Mutations at the interface of a nanobody and a Burkholderiaceae isochorismatase

The target is an isochorismatase from Burkholderiaceae, or possibly one domain of it: MNRVTPIQHSPYTVSVYPIEQEPGLWFATYMIAEYRNGAERIVANVAMRHDTHRSEARARQAARRAGEHAAARLRQQ

The starting binder is a nanobody of 115 residues: QLQLVESGGGLVQAGGSMRLSCAASRNIGFYALGWHRQAPGKQRELVAKIVVDFTKYADSVKGRFTISRDNTKNTVYLQMNSLKVEDTAVYYCAARRFNEPGLYWGQGTQVTVSS

Structure prediction before any mutation:
């Protein structure tokens, strides 16, 4: 089943920042921003420093998944 | 656009301390932040970086320098202790917004450590 773009009801967006803690050892942070009243504000900023990966791509993927799950809970409130 | 303004540089004797400040024109929580320095005739090098609560330091400054930030003042700091003559450089504040490739730079502030 192809995913469809949902109707935009939520002001929350997820972004990620990967960090190479040491050569070959990556984790990432995720940030959830709320866009409301013409402004952005941060509602979560989480460093996933214990969820380490051997590549930047895997660290990004893990942080995006966690951030999207957290954002989904914010949208239900 | 993000604007960064450094302050707090100057002349200090070896063994002394100094704190640099970098005031940002926007909410610094959206950015990875850092301090770089460039000594005469040398390339600019990373000194300290802070992303969320993660910090990283150049080996030459570990244990002597501390990067920190105050999100309520949109300011990032570099506390420099046990200064050495080799710490003499222009210090630059730098920022990169999450998911964006570009770095923003301040104008720099001179730090001169005399023996």
């Amino acid at each position: 089943m192809n995913r469809v773009t949902p109707i935009q009801h939520s002001p929350y967006t997820v972004s990620v920042y990967p960090i190479e803690q040491e050569p070959g050892l990556w984790f990432a942070t995720y940030m959830i921003a709320e866009y409301r009243n013409g402004a952005e504000r941060i509602v979560a900023n989480v460093a996933m420093r214990h969820d380490t990966h051997r590549s930047e791509a895997r660290a990004r993927q893990a942080a995006r998944r966690a951030g999207e799950h957290a954002a989904a809970r914010l949208r239900q409130q | 656009q993000l604007q960064l303004v450094e302050s707090g540089g100057g002349l200090v004797q070896a063994g002394g301390s100094m704190r640099l400040s970098c005031a940002a024109s926007r909410n610094i929580g959206f950015y990875a932040l850092g301090w770089h320095r460039q000594a005469p005739g040398k390339q600019r090098e990373l000194v300290a970086k802070i992303v969320v609560d993660f910090t990283k330091y150049a080996d030459s400054v570990k244990g002597r320098f501390t990067i920190s930030r105050d999100n309520t003042k949109n300011t990032v700091y570099l506390q420099m202790n046990s200064l050495k003559v080799e710490d003499t450089a222009v210090y630059y504040c730098a920022a990169r917004r999450f998911n964006e490739p570009g770095l923003y730079w301040g104008q720099g502030t001179q730090v001169t450590v005399s023996s």

The site lies mostly on the target's strands, where Tyr17, Ile19, Phe27, Met31 and Ile42 offer aromatic and aliphatic surface. Its charged residues include Glu40 on a strand, Arg49 in a loop, and Arg60 and Arg64 on a helix. The nanobody meets it with all three binding loops, CDR1, CDR2 and CDR3. Numbering runs sequentially along each chain and follows no antibody scheme.

The structures and outcomes here are all computational predictions, and none has been measured experimentally. Each mutant is made from and compared with the best design so far, called the parent.

The first mutant has aspartate in place of Asn99, in CDR3, and ranks higher. The asparagine rests against target Ser15. Aspartate keeps that contact, hydrogen-bonds to the backbone of target Val16 and forms salt bridges with Arg60 and Arg64. The two side chains are nearly the same size, so the gain probably comes from setting a negative charge beside the arginines. This mutant becomes the parent.

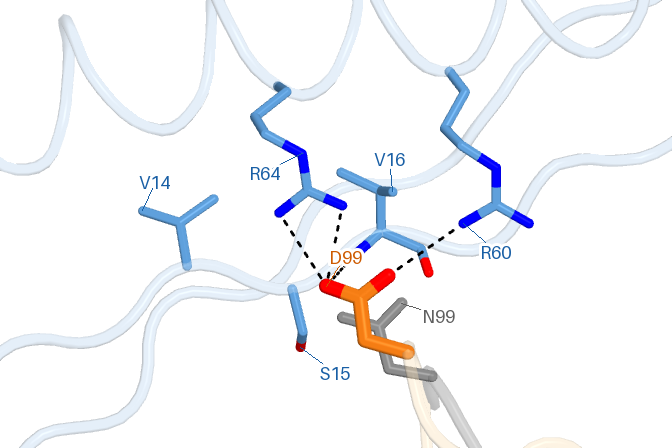
Aspartate (orange) in place of Asn99 (gray), with target Ser15, Val16, Arg60 and Arg64 in blue. The close-ups each come from a single predicted structure, whose polar contacts are dashed; a bond that most other predictions lack is treated as absent in the text.

Aspartate in place of Phe54, in CDR2, together with arginine in place of Asp99, ranks far lower. The model cannot place this mutant reliably, so only the old contacts can guide us. Phe54 lies against target Ile19, Gln21 and Phe27, a largely nonpolar patch that seems ill suited to a carboxylate, while Arg99 would face the target's own arginines. Either mutation could be responsible.

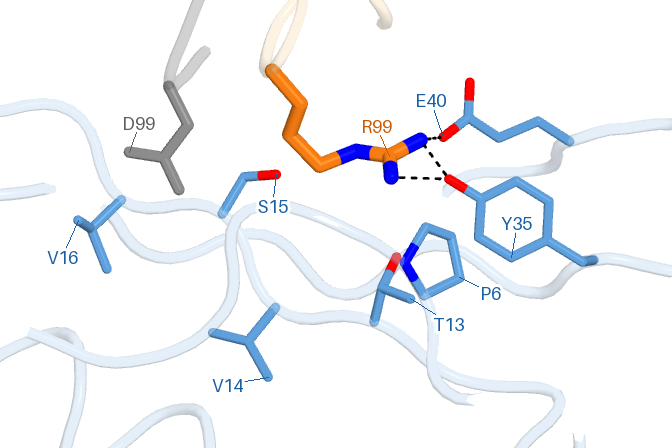
Arginine in place of Asp99, with target residues including Ser15, Val16, Tyr35 and Glu40.

With aspartate in place of Pro101, in CDR3, the ranking is essentially unchanged. Neither residue makes lasting contact with the target, which may explain the indifference. Binder Arg96 comes near the like charge of target Arg60, without an evident net cost. The parent stays.

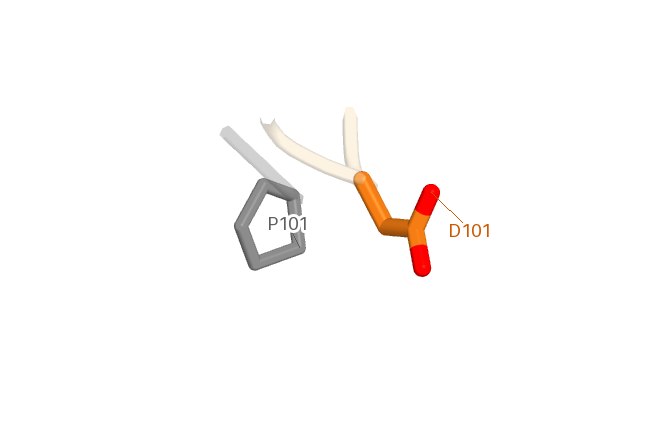
Aspartate in place of Pro101, with no target residue near enough to draw.

Lysine in place of Arg97, also in CDR3, ranks about level with the parent and is not kept. The arginine's salt bridge to target Glu40 disappears, lysine finds no steady partner, and binder Phe54 loses touch with target Gln21. The bridge seems to contribute little, as often happens when water competes for the charges.

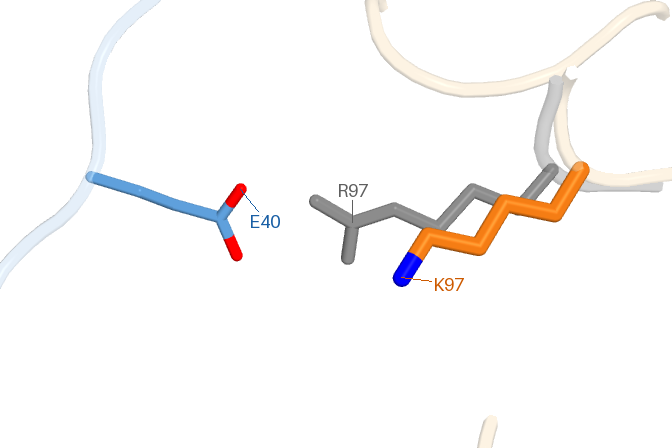
Lysine in place of Arg97, with target Glu40.

Isoleucine in place of Phe30, in CDR1, is predicted to diminish binding greatly. The parent's ring covers target Met31, Glu40, Arg41 and Ile42, whereas the mutant has no dependable bound arrangement. Hydrophobicity alone appears insufficient: a shorter, branched side chain probably cannot span the same surface.

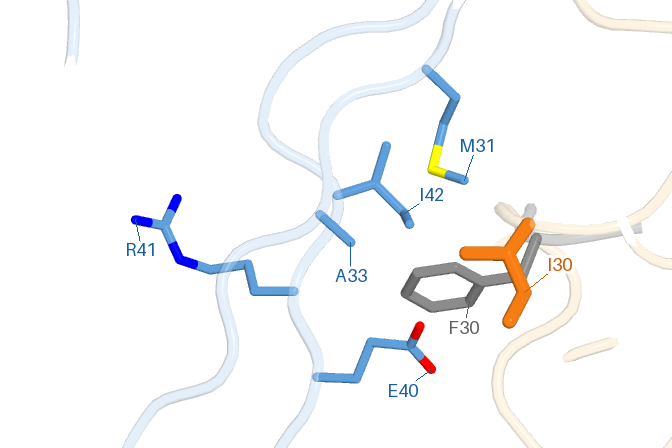
Isoleucine in place of Phe30, with target Met31, Glu40, Arg41 and Ile42.

A mutant with tryptophan in place of Phe30 ranks lower. The larger ring keeps all of phenylalanine's partners and also reaches target Ala33, so the contacts do not explain the decline. Its bulk may fit less comfortably. Touching more of the target does not by itself improve a design.

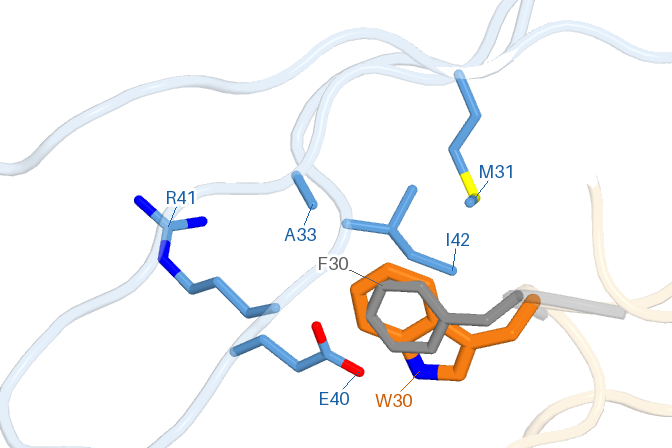
Tryptophan in place of Phe30, with target Met31, Ala33, Glu40, Arg41 and Ile42.

Pairing lysine in place of Phe30 with tyrosine in place of Phe54 is predicted to diminish binding. Lysine's long chain still lies along target Met31, Glu40 and Ile42 and adds a salt bridge to Glu40, but loses Arg41. Tyrosine keeps target Ile19 and Phe27 while trading Gln21 for Arg49. The new bridge may be poor compensation for the ring at position 30, although the two mutations cannot be judged separately.

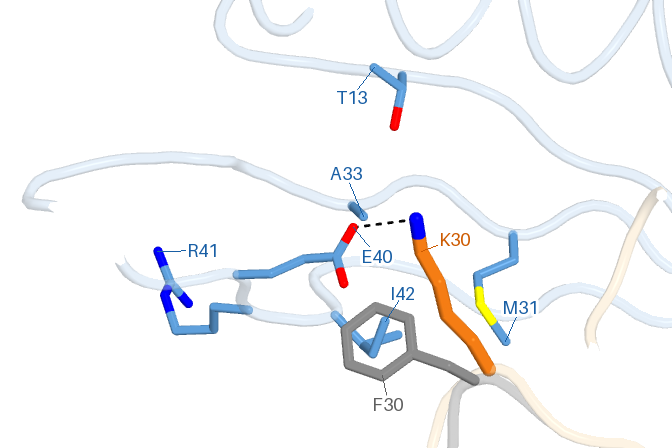
Lysine in place of Phe30, with target Met31, Glu40, Arg41 and Ile42.

Isoleucine in place of Gly29, in CDR1, ranks far lower. In the parent, glycine only grazes target Met31, Ile42 and Asn45, and the mutant's position on the target is uncertain. Glycine needs little room and permits unusual backbone angles, so isoleucine may crowd the interface or distort the loop.

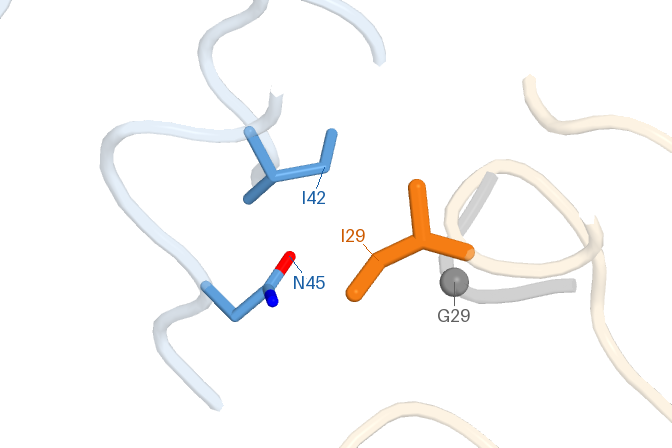
Isoleucine in place of Gly29, with target Ile42 and Asn45.

Serine in place of Val52, in CDR2, combined with glycine in place of Asp99, leaves predicted binding about the same. Valine's packing against target Thr29 and Asn45 gives way to a hydrogen bond from serine to Asn45. Glycine gives up the salt bridges and only brushes target Ser15 and Val16. Binder Phe54 also parts from target Gln21, and binder Phe98 from Ser15. The new hydrogen bond might offset these losses, but the contacts do not settle the matter. Neither mutation is carried forward.

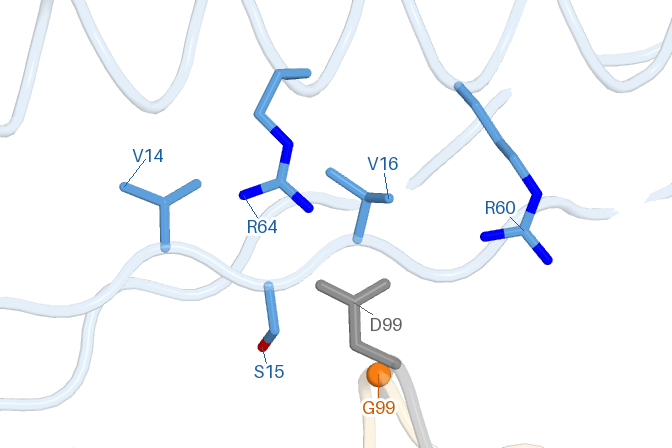
Glycine in place of Asp99, with target Ser15, Val16, Arg60 and Arg64.

Isoleucine in place of Phe54, along with glutamine in place of Arg96 in CDR3, is predicted to boost binding greatly. Isoleucine retains target Ile19 and Phe27, leaves Gln21, and reaches Ala47 and Arg49. Glutamine lies against target Tyr17 as arginine does but adds a hydrogen bond to it, and binder Lys49 now bonds to the same tyrosine. A better nonpolar fit, the new hydrogen bonds and less positive charge near target Arg60 could all contribute, so the credit belongs to the pair. Both mutations join Asp99 in the new parent.

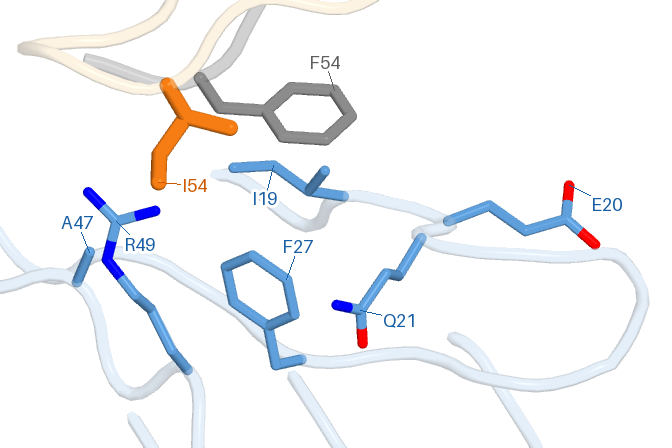
Isoleucine in place of Phe54, with target Ile19, Phe27, Ala47 and Arg49.

The mutant with glutamate in place of Asp53, in CDR2, and leucine in place of Asp99 ranks far lower. Glutamate preserves the salt bridge to target Arg49. Leucine still touches target Ser15, but the hydrogen bonds to Val16 and the bridges to Arg60 and Arg64 are gone. Nearby, binder Gln96 loses its packing against target Tyr17, and binder Phe98 against Thr29. These losses point toward position 99, though leucine is not tested alone.

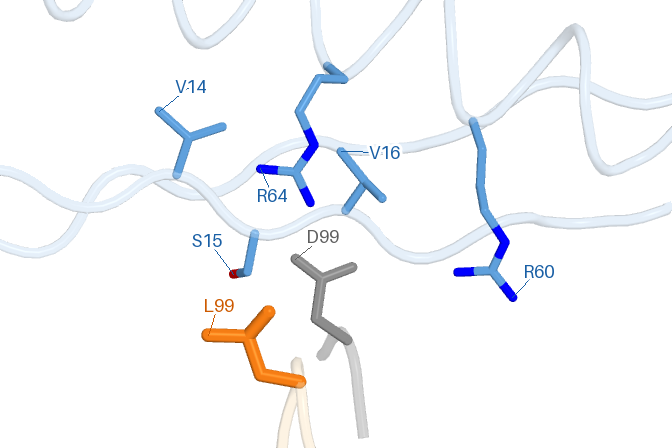
Leucine in place of Asp99, with target Ser15, Val16, Arg60 and Arg64.

Glycine in place of Asp99, this time alone, ranks lower. Only faint contact with target Ser15 and Val16 remains, which supports the idea that aspartate's hydrogen bonds and salt bridges matter. The earlier mutant with Gly99 holds level, but it also carries Ser52 and comes from a different parent, and either difference could account for that.

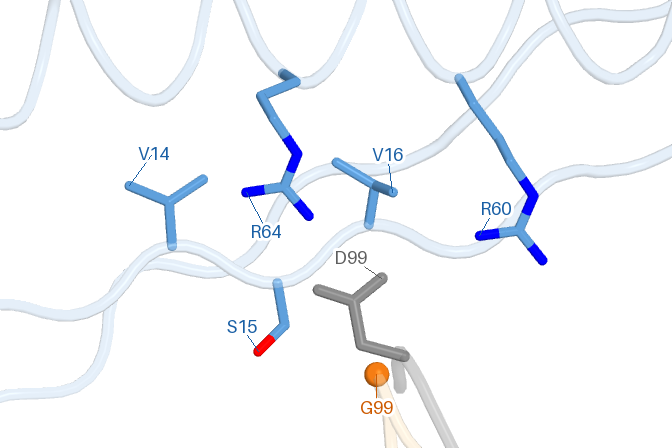
Glycine in place of Asp99, with target Val14, Ser15, Val16, Arg60 and Arg64.

Putting phenylalanine in place of Val51, in CDR2, is predicted to diminish binding sharply. Valine nestles against target Tyr17 and Ile19, and the mutant yields no trustworthy model of the complex. The likeliest reading is that this space suits a compact side chain and has no room for a ring.

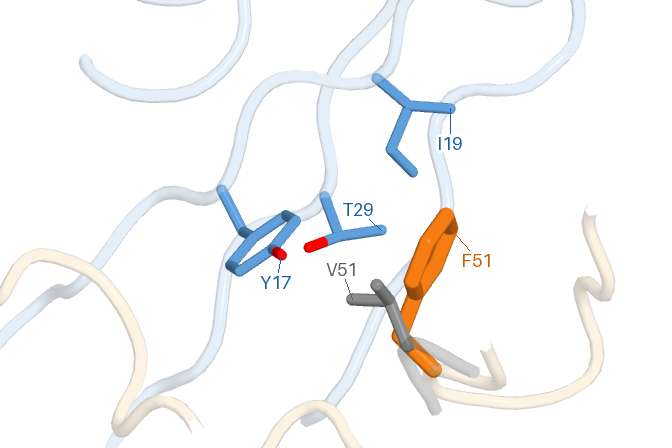
Phenylalanine in place of Val51, with target Tyr17, Ile19 and Thr29.

With serine in place of Phe98, in CDR3, the design ranks far lower. The phenylalanine spreads across target Ser15, Val16, Tyr17, Thr29 and Met31. A small polar side chain could cover little of that surface, which may be why no convincing bound structure emerges.

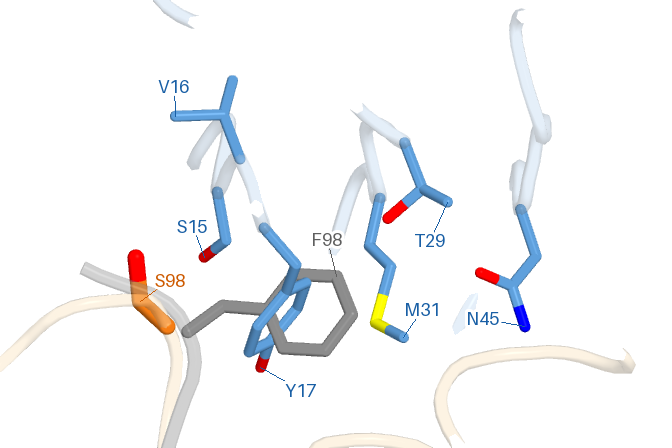
Serine in place of Phe98, with target Ser15, Val16, Tyr17, Thr29 and Met31.

Leucine in place of Phe98 also ranks far lower. It reaches target Ser15, Tyr17 and Met31 but misses Val16 and Thr29, and binder Gln96 loses both its hydrogen bond and its packing with Tyr17. Taken with serine, this suggests that the broad, flat ring both fills the site and helps position its neighbors.

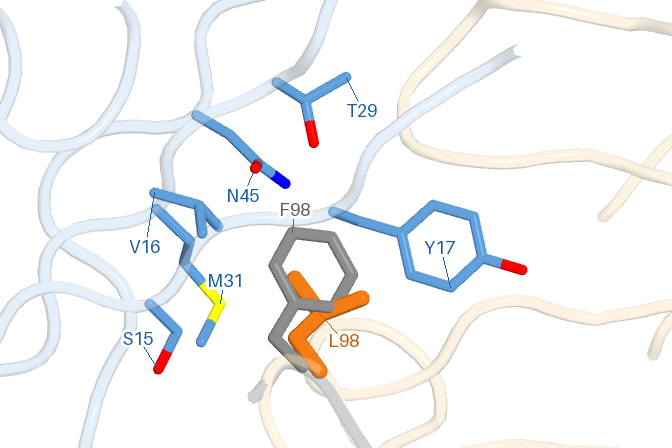
Leucine in place of Phe98, with target Ser15, Val16, Tyr17, Thr29 and Met31.

Phenylalanine in place of Asp53 is predicted to boost binding. The local contacts do not explain why, since the salt bridge to target Arg49 is lost and the ring only skims Ala47. Elsewhere, binder Lys49 settles against target Ile19 and the backbone of binder Thr55 hydrogen-bonds to target Gln21, although framework Asp59 approaches the like charge of target Glu22. The benefit may be indirect, through a change in how CDR2 sits. This mutant becomes the parent.

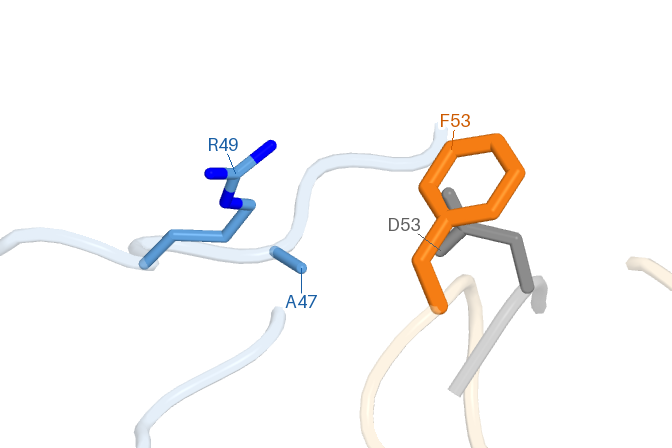
Phenylalanine in place of Asp53, with target Ala47 and Arg49.

The best design overall carries Phe53, Ile54, Gln96 and Asp99, and ranks far higher than the start: QLQLVESGGGLVQAGGSMRLSCAASRNIGFYALGWHRQAPGKQRELVAKIVVFITKYADSVKGRFTISRDNTKNTVYLQMNSLKVEDTAVYYCAAQRFDEPGLYWGQGTQVTVSS

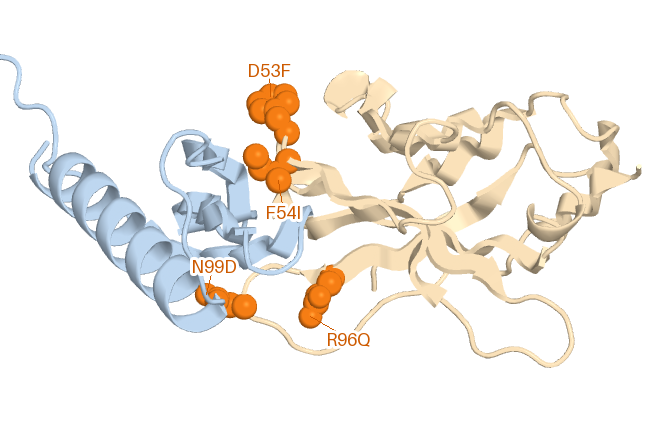
The final complex, with the target in pale blue, the binder in pale orange and the side chains that differ from the start as orange spheres.

Against this target, the predictions favor a binder that covers the strands with closely fitted nonpolar side chains. Phenylalanine is preferred at binder positions 30 and 98, while small residues suit positions 29 and 51, held by glycine and valine. Around this core, the models favor aspartate at 99, facing target Arg60 and Arg64, and the combination of isoleucine at 54, on target Ile19 and Phe27, with glutamine at 96, bonded to target Tyr17. Phenylalanine is preferred over aspartate at 53 for less clear reasons, and positions 97 and 101 tolerate the one mutation tried at each.

The same predictions argue against adding bulk at 29 or 51, replacing the ring at 30 or 98 even with another hydrophobic residue, and removing the negative charge at 99. They also favor judging each salt bridge in its setting: those made by binder Asp99 appear worth keeping, while those made by Arg97 and Asp53 appear dispensable.